Researcher: The binder covers a surface of helices and loops, rich in lysine and arginine, on a helix-turn-helix family protein from Xanthomonadaceae.

The target is: MLRLIDSEAQALRVSIAAGHFKLDYIAACIGKSRAYVSRMQTGERPIPRKLVAPLCAATGTYLLRQYIELQAALDRRDVCQVSYVAGLLRAS

The starting antibody Fv is: VH: EVQLQQSGTVLARPGASVKMSCEASGYTFTNSFMHWLKKRPGQGLEWIGTINPKNGAASYNQRFKGKAKLTAVTSTSTAYMELSSLTNEDSAVYYCTRAFSGYWDESEEEYWGQGTTLTVSS VL: DIQMTQTTSSLSASLGDRVTISCRASQDVGDDLTWYQQKPDGTVKLLIYYASKLASGVPSRFSGSGSGTDYSLTISNLEQEDVANYFCQQDYADVYTFGGGTKLEIK

Backbone model:
Amino acid sequence: MLRLIDSEAQALRVSIAAGHFKLDYIAACIGKSRAYVSRMQTGERPIPRKLVAPLCAATGTYLLRQYIELQAALDRRDVCQVSYVAGLLRAS
Amino acid sequence: EVQLQQSGTVLARPGASVKMSCEASGYTFTNSFMHWLKKRPGQGLEWIGTINPKNGAASYNQRFKGKAKLTAVTSTSTAYMELSSLTNEDSAVYYCTRAFSGYWDESEEEYWGQGTTLTVSS
Amino acid sequence: DIQMTQTTSSLSASLGDRVTISCRASQDVGDDLTWYQQKPDGTVKLLIYYASKLASGVPSRFSGSGSGTDYSLTISNLEQEDVANYFCQQDYADVYTFGGGTKLEIK
Repeated sequence: MLRLIDSEAQALRVSIAAGHFKLDYIAACIGKSRAYVSRMQTGERPIPRKLVAPLCAATGTYLLRQYIELQAALDRRDVCQVSYVAGLLRAS
Repeated sequence: EVQLQQSGTVLARPGASVKMSCEASGYTFTNSFMHWLKKRPGQGLEWIGTINPKNGAASYNQRFKGKAKLTAVTSTSTAYMELSSLTNEDSAVYYCTRAFSGYWDESEEEYWGQGTTLTVSS
Repeated sequence: DIQMTQTTSSLSASLGDRVTISCRASQDVGDDLTWYQQKPDGTVKLLIYYASKLASGVPSRFSGSGSGTDYSLTISNLEQEDVANYFCQQDYADVYTFGGGTKLEIK
């Protein structure tokens, strides 16, 4: 059964939960406070694009980047890019 | 064309509440955060809070907790800010803005509403 | 909260001049520093993000520099259309904060 990620916050939340990471650890990896990370994963603040690569590295998954790329491709109506990214999300 | 159209000037008395609006067009409303800012003469801008229209989640500057309430209505692509228990200190111009979203996806320009002037007079 | 300070509130310069506007943070904000232009009609435009990156559609005569606590916006070959209020903003901390602005006029 495939779960659909419906937000950047959910993508981050799933990435953190899947690795059983503490928010303090993720915060240290990206140079932000624990509250900053908590608000990103609850969707209360945006996830700055400069933090996407560090967050993916800290969580050991590309789920957040893949979600962002899917949304960008949908906005551009790039059918090939959308199919590729959607395939990656389903495989994870 | 992205536009943020804010509601008109408000005259209010102390102790009242006001709800102002920010109607978005030209983009997918649920794909960007909406921020609210306060500008008083002779002072810099103050961040009031931010709302995520996708899920209604909001965060607030602690100075505005209990003062401001942010909501969004996706069917009309409109964000709202309610200010309660008004005092003279709440007299200001209030802006909504689609904040800078990031470096590596397609470049979104930040767009600012024209501002809503609130005057609280005793 | 991180206090952002622009000590120069107004600046007069001549067409063609090179001007520099300063912004100081009360603590290190890394490259989480943004510059905005507010024209006299009230419209606001993003100029510089990540301290030094030029926003789309912004003329190359604008540049940003600095790190840590001290940041600068430089405008080369000043033009009449550059009459505006310029302010900085940090996104390092959970609470966004802004400089008080520097109004630029042509004399």

Modeller: Structures and binding outcomes here are all computed, with nothing measured. H: and L: mark the binder's heavy and light chains, each numbered sequentially; target residues have no prefix. Each round mutates the baseline, the best design so far.

Researcher: How do you rate H:N31I/H:F33I/L:Y50G?

Modeller: Very harmful, by prediction. In CDR-H1, H:Asn31 hydrogen-bonds to Asp75 and H:Phe33 rests against Gly43, Arg45 and Pro46; in CDR-L2, L:Tyr50 holds Lys50. Losing an amide and both rings plausibly costs those contacts, but the variant cannot be placed reliably, so its own contacts are unknown.

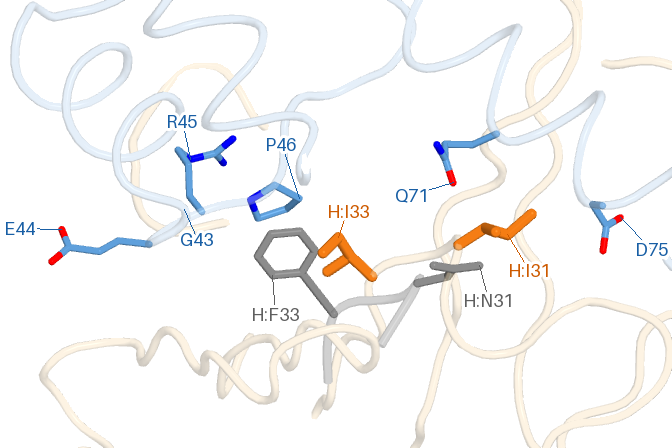
H:F33I/H:N31I near Gly43, Arg45, Pro46 and Asp75, with old side chains gray, new ones orange and target residues blue. Here and below, any dashes link polar atoms that lie close in one sampled model; the text goes by what most predictions agree on, which may be fewer bonds.

Researcher: Does L:Y92R/L:D94L/L:Y96P bind more tightly than the baseline?

Modeller: No, it is predicted to bind far less tightly. In CDR-L3, L:Asp94 forms salt bridges with Arg39 and Arg45, and the L:Tyr92 backbone bonds to Lys32. No clear pose emerges, but removing an acid and adding arginine probably suits this basic patch poorly.

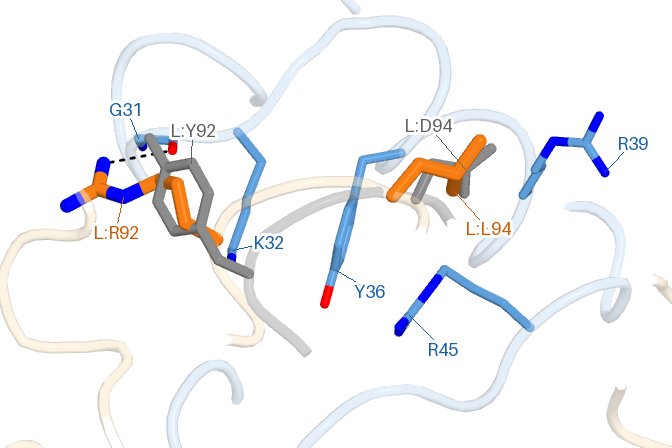
L:D94L/L:Y92R with Lys32, Arg39 and Arg45.

Researcher: Is L:Y92N/L:D94Y/L:Y96L stronger, weaker or unchanged?

Modeller: A weaker binder, as modelled. Its contacts are uncertain, though tyrosine cannot replace the charge that L:Asp94 offers the arginines.

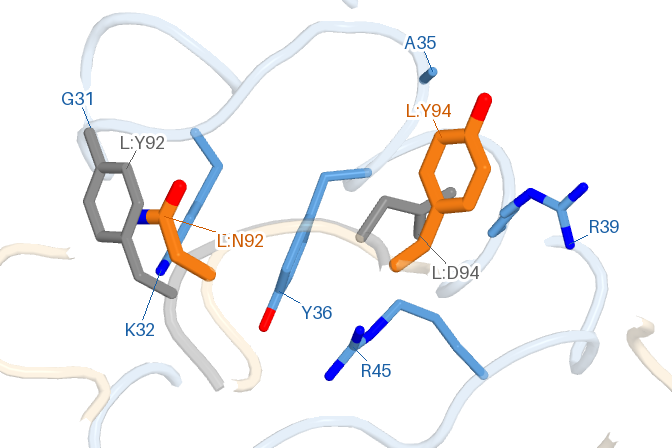
L:D94Y/L:Y92N with Lys32, Tyr36, Arg39 and Arg45.

Researcher: Rate H:H35K/H:S101P/H:D105G/L:D94R for binding.

Modeller: Predicted to be very harmful. H:Ser101 and H:Asp105 in CDR-H3 only graze Arg49, and H:His35 has no stable contact. The new geometry is unresolved, but arginine replacing L:Asp94 could repel Arg39 and Arg45.

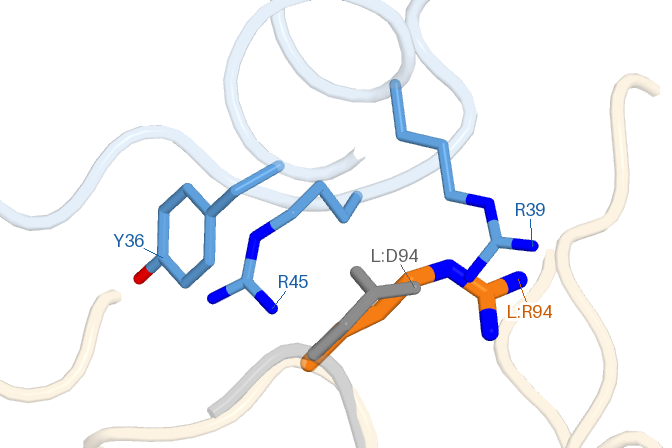
L:D94R laid onto the baseline pose, near Arg39 and Arg45.

Researcher: Does H:F33N/H:S59D/L:D94H/L:Y96R tighten binding?

Modeller: No, computed binding is much looser, with no dependable pose. The H:Phe33 ring and L:Asp94 charge both go. H:Ser59 in CDR-H2, which bonds to the Glu44 backbone, becomes an acid that Glu44 may repel.

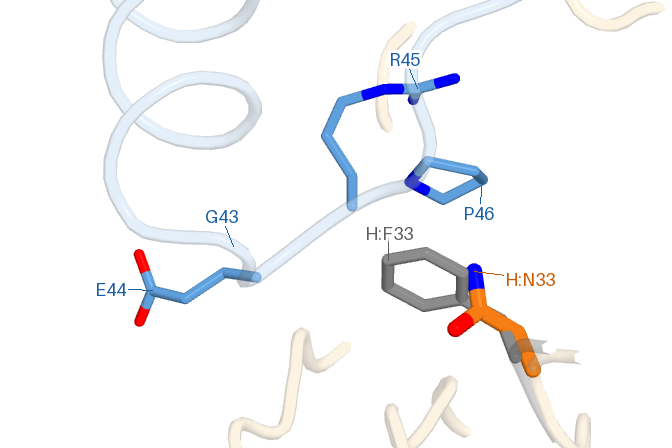
H:F33N laid onto the baseline pose, near Gly43, Arg45 and Pro46.

Researcher: Where does H:T28I/H:W104G/H:E106D/L:Y96R fall: stronger, weaker or unchanged?

Modeller: Weaker, by prediction. H:Trp104 in CDR-H3 nestles against Arg49, Val52, Arg65 and Ile68, while the other positions make little or no contact. Glycine presumably leaves that surface uncovered, although the variant's placement is uncertain.

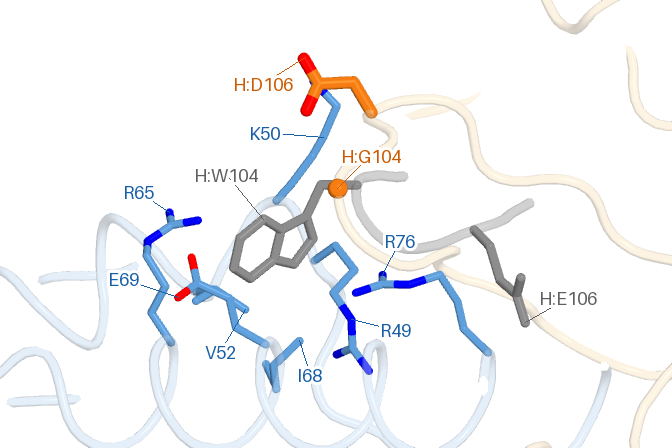
H:W104G/H:E106D with Arg49, Val52, Arg65 and Ile68.

Researcher: How would you rate H:S59R/H:W104Y/L:D94G/L:Y96W?

Modeller: Expected to be very harmful. It removes the hydroxyl facing Glu44, shrinks the ring against Val52 and deletes the acid pairing with Arg39 and Arg45. Without a trustworthy structure, I cannot say what replaces those contacts.

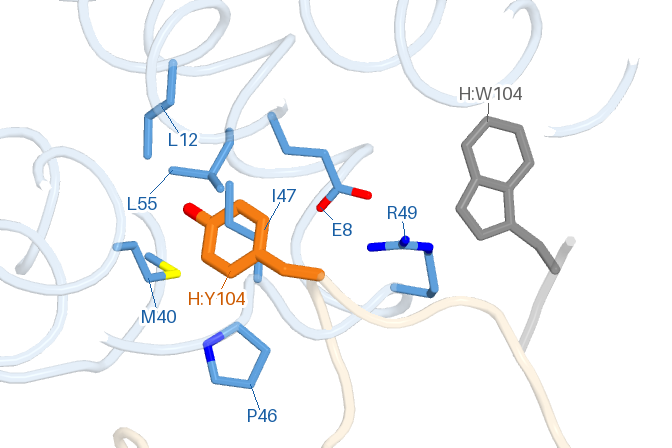
H:W104Y laid onto the baseline pose, with Pro46, Ile47 and Arg49.

Researcher: Is H:A57V/L:Y50F/L:Y92E tighter than the baseline?

Modeller: No, less tight in the prediction, and its pose is unsettled. Valine may crowd Glu44, where H:Ala57 sits, and phenylalanine lacks the hydroxyl L:Tyr50 can offer the Lys50 backbone. An acid near Lys32 looks reasonable, but its separate effect is unknown.

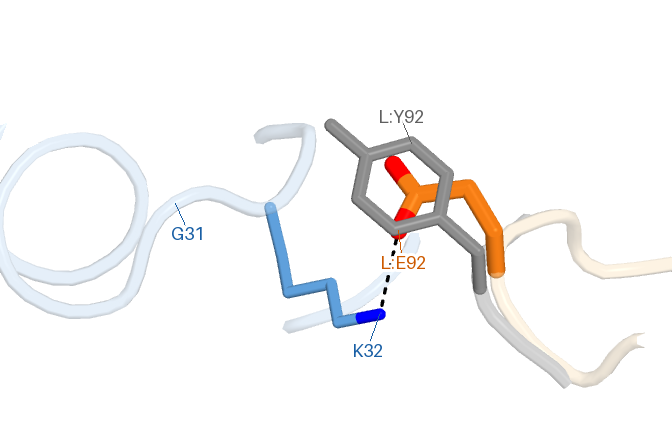
L:Y92E with Gly31 and Lys32.

Researcher: Sort H:K54R/H:A57G/H:S59N/L:D31R as stronger, weaker or unchanged.

Modeller: Far weaker, as computed. The heavy-chain mutations alter CDR-H2 residues touching Asp6 and Glu44. In CDR-L1, L:Asp31 pairs with Lys50, so reversing its charge could bring repulsion, though no reliable pose shows this.

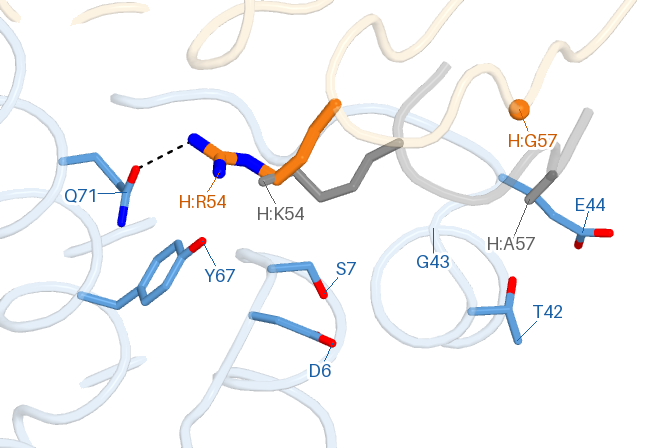
H:K54R/H:A57G with Asp6, Gly43 and Glu44.

Researcher: What is your rating of H:F33Y/L:Y50F/L:D94I/L:Y96H?

Modeller: Very harmful to predicted binding. The ring against Gly43 and Pro46 gains a hydroxyl, the ring against Lys50 loses one, and L:Asp94 turns hydrophobic. The new contacts are unclear, but isoleucine cannot form salt bridges.

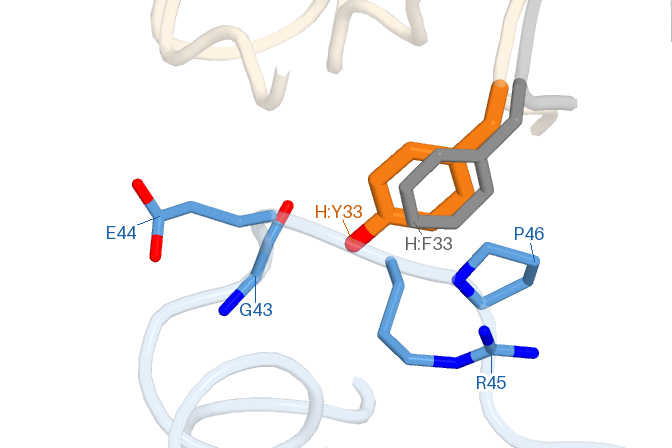
H:F33Y laid onto the baseline pose, near Gly43, Arg45 and Pro46.

Researcher: Does H:F33Y/H:S101I/L:Y92P/L:Y96H hold the target more tightly?

Modeller: No, far less tightly as modelled, even with L:Asp94 intact. Proline may distort the backbone that bonds to Lys32, and a hydroxyl may fit badly where H:Phe33 packs. Both are guesses, since the variant has no settled position.

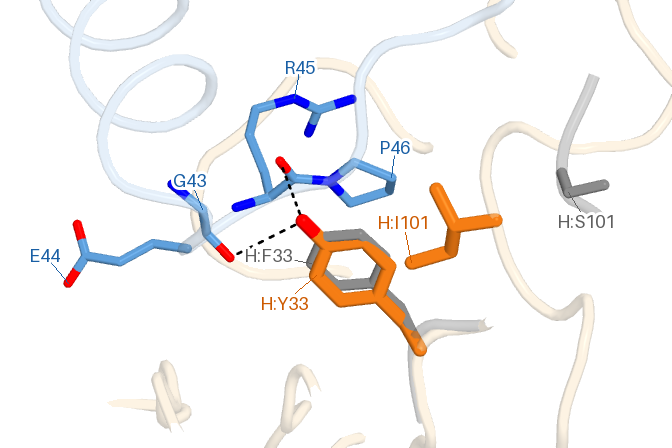
H:F33Y/H:S101I with Gly43, Glu44, Arg45 and Pro46.

Researcher: Stronger, weaker or no change for H:F33N/H:N55E/L:D94E/L:Y96R?

Modeller: Much weaker, by prediction, with uncertain geometry. H:Asn55 only brushes Thr42 and Gly43, and L:D94E keeps its charge with a longer reach. Losing the H:Phe33 packing is a plausible cause, though it is not isolated.

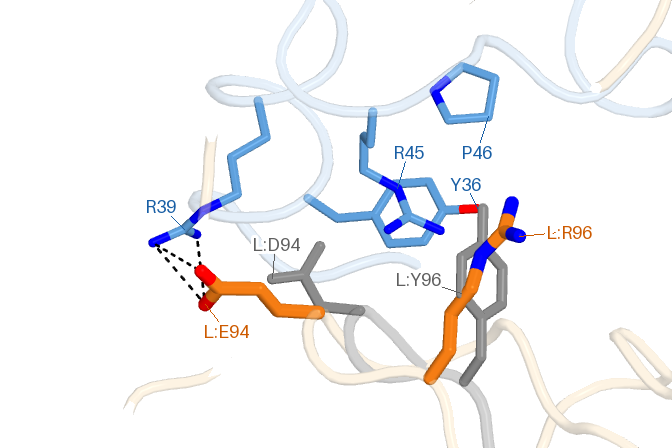
L:D94E/L:Y96R with Arg39, Arg45 and Pro46.

Researcher: Rate H:A57G/H:E106Y/L:A93G/L:Y96R as a modification.

Modeller: Very harmful, the prediction says, so the starting design remains the baseline. Apart from H:Ala57 against Glu44, these positions hardly meet the target. The variant cannot be placed with confidence, and the contacts do not explain so large a drop.

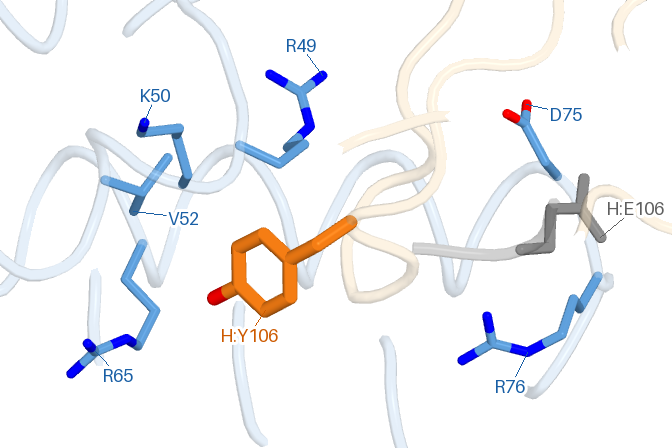
H:E106Y laid onto the baseline pose, with Arg49, Lys50 and Arg65.

Researcher: Does H:N31K/H:S107W/L:G30D bind more tightly?

Modeller: Yes, it is predicted to, and it becomes the baseline. H:Lys31 turns the hydrogen bond with Asp75 into a salt bridge. L:Asp30 gains a salt bridge and a backbone hydrogen bond with Lys50, where glycine had no lasting contact. H:Trp107, like the serine before it, has no steady partner.

Elsewhere, H:Lys54 now leans on Asp6 and H:Tyr103 on Ala72, while L:Asp32 loses its bridge to Lys32 and L:Tyr50 its hydrogen bond to Lys50. The new charge pairs may explain the gain, but no single mutation can take credit.

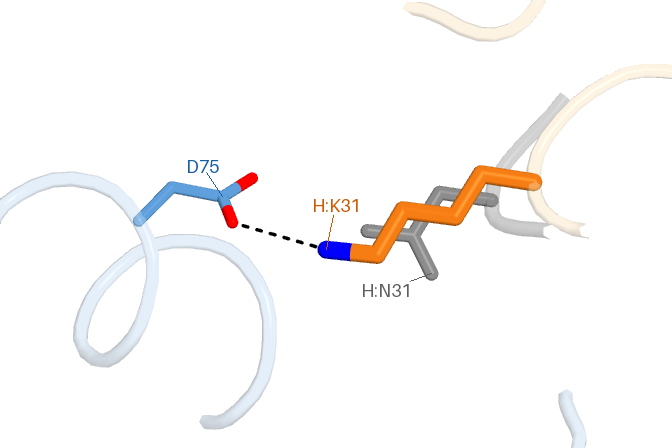
H:N31K with Asp75.

Researcher: Is H:F33N/H:N52W/H:Y103R/L:D94E stronger than this baseline, weaker or the same?

Modeller: Far weaker, as computed, and without a credible pose. The H:Phe33 ring goes, as does the H:Tyr103 ring against Ala72. Tryptophan may also be too bulky where H:Asn52 bonds to the Gly43 backbone.

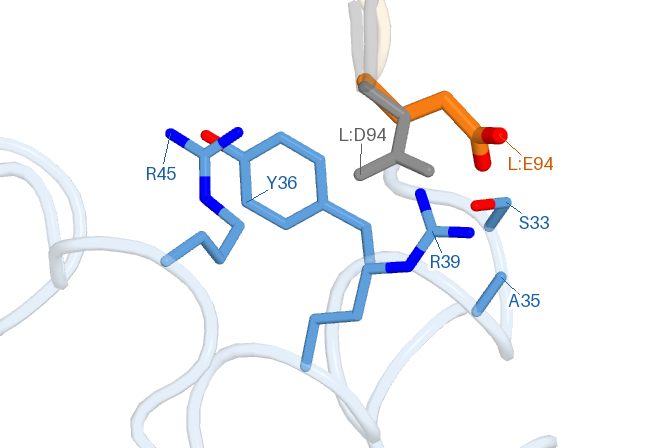
L:D94E laid onto the baseline pose, near Ser33, Arg39 and Arg45.

Researcher: How does H:F33T/H:A58Y/H:W104F/L:D32I rate?

Modeller: Very harmful to modelled binding. H:Phe33 shrinks, as does H:Trp104, which in this baseline lies against Val52, Arg65 and Glu69. Isoleucine cannot keep the L:Asp32 salt bridge to Lys50. Any of these could matter, and the resulting interface is unresolved.

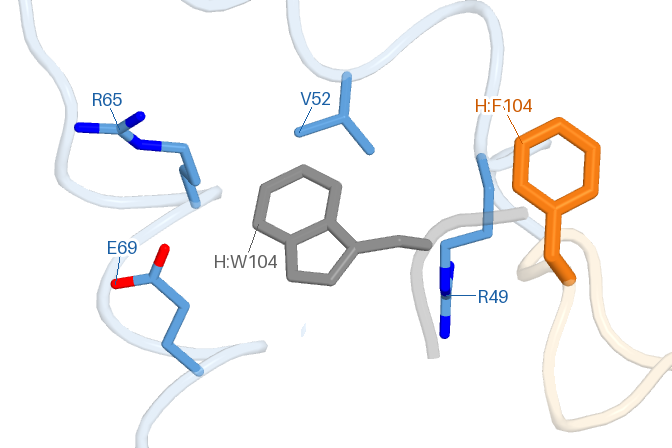
H:W104F laid onto the baseline pose, near Val52, Arg65 and Glu69.

Researcher: Is binding tighter with H:A99P/H:W104Y/L:Y96D?

Modeller: No, it is expected to be far looser. Tyrosine may cover Val52 and Arg65 less well than H:Trp104. H:Ala99 has no stable contact, but proline could reshape CDR-H3, and L:Tyr96 merely skims Arg45 and Pro46. No firm pose tests these ideas.

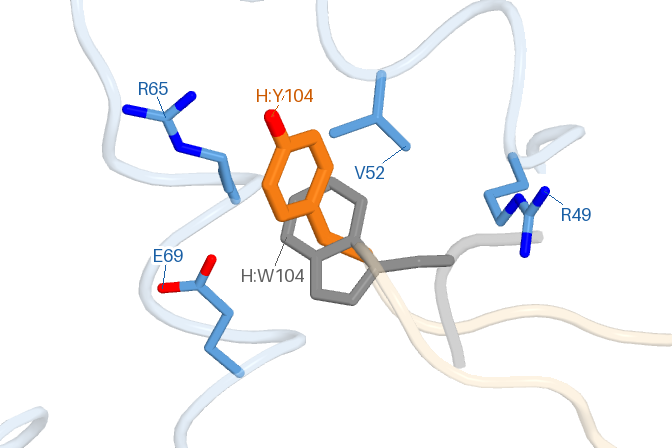
H:W104Y with Arg49, Val52, Arg65 and Glu69.

Researcher: Sort H:E108V/L:Y92D/L:A93G/L:Y96R as stronger, weaker or unchanged.

Modeller: Far stronger, by prediction, and it becomes the baseline. L:Asp92 keeps the backbone hydrogen bond to Lys32 and trades tyrosine's packing for salt bridges with Lys32 and Lys50. L:Gly93 only grazes Tyr36, and neither H:Val108 nor L:Arg96 makes steady contact.

H:Tyr103 gains a backbone hydrogen bond to Arg49 and packing against Gln71. H:Ser59 now rests on Arg39, while L:Asp94 loses its packing there and H:Lys54 its packing against Asp6 and Ser7. Bridging both lysines plausibly drives the gain, but the mutations come together. L:A93G and L:Y96R also occur in losing variants, as does an acid replacing L:Tyr92, so a losing combination does not condemn each member.

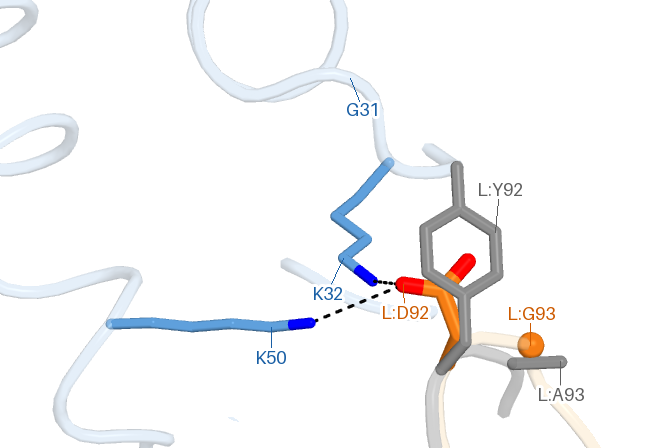
L:Y92D/L:A93G with Gly31, Lys32 and Lys50.

Researcher: Which design is best overall?

Modeller: The one carrying H:N31K/H:S107W/H:E108V and L:G30D/L:Y92D/L:A93G/L:Y96R. It is predicted to bind far better than the start, with a confidently modelled interface.

Its sequence is: VH: EVQLQQSGTVLARPGASVKMSCEASGYTFTKSFMHWLKKRPGQGLEWIGTINPKNGAASYNQRFKGKAKLTAVTSTSTAYMELSSLTNEDSAVYYCTRAFSGYWDEWVEEYWGQGTTLTVSS VL: DIQMTQTTSSLSASLGDRVTISCRASQDVDDDLTWYQQKPDGTVKLLIYYASKLASGVPSRFSGSGSGTDYSLTISNLEQEDVANYFCQQDDGDVRTFGGGTKLEIK

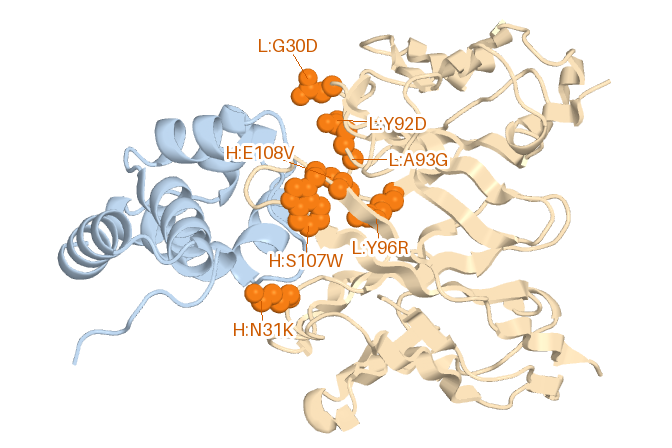
The final complex, with the target pale blue, the binder pale orange and side chains that differ from the start as orange spheres.

Researcher: What does this target want from a binder?

Modeller: The predictions favor light-chain aspartates facing its basic residues: L:Asp30 and L:Asp32 at Lys50, L:Asp91 at Arg45, and L:Asp92 between Lys32 and Lys50. Every variant replacing L:Asp94 loses, even with glutamate. It ends up hydrogen-bonding to Ser33 and Arg39 without its original salt bridges, so its fit may matter as much as its charge.

On the heavy chain, they favor aromatic packing: H:Phe33 on Gly43, Arg45 and Pro46, H:Tyr103 on Gln71, Ala72 and Asp75, and H:Trp104 on Arg49, Val52, Arg65 and Ile68. Polar H:Asn52, H:Lys54 and H:Ser59 bond to the target's backbone, with small H:Ala57 against Glu44. The H:Lys31 salt bridge is absent from the final interface, so it looks less central.

The predictions argue against putting arginine or hydrophobic residues in place of the contacting aspartates, and against replacing H:Phe33 or H:Trp104, even with other aromatics. Each preference is an inference from mutations made in combination.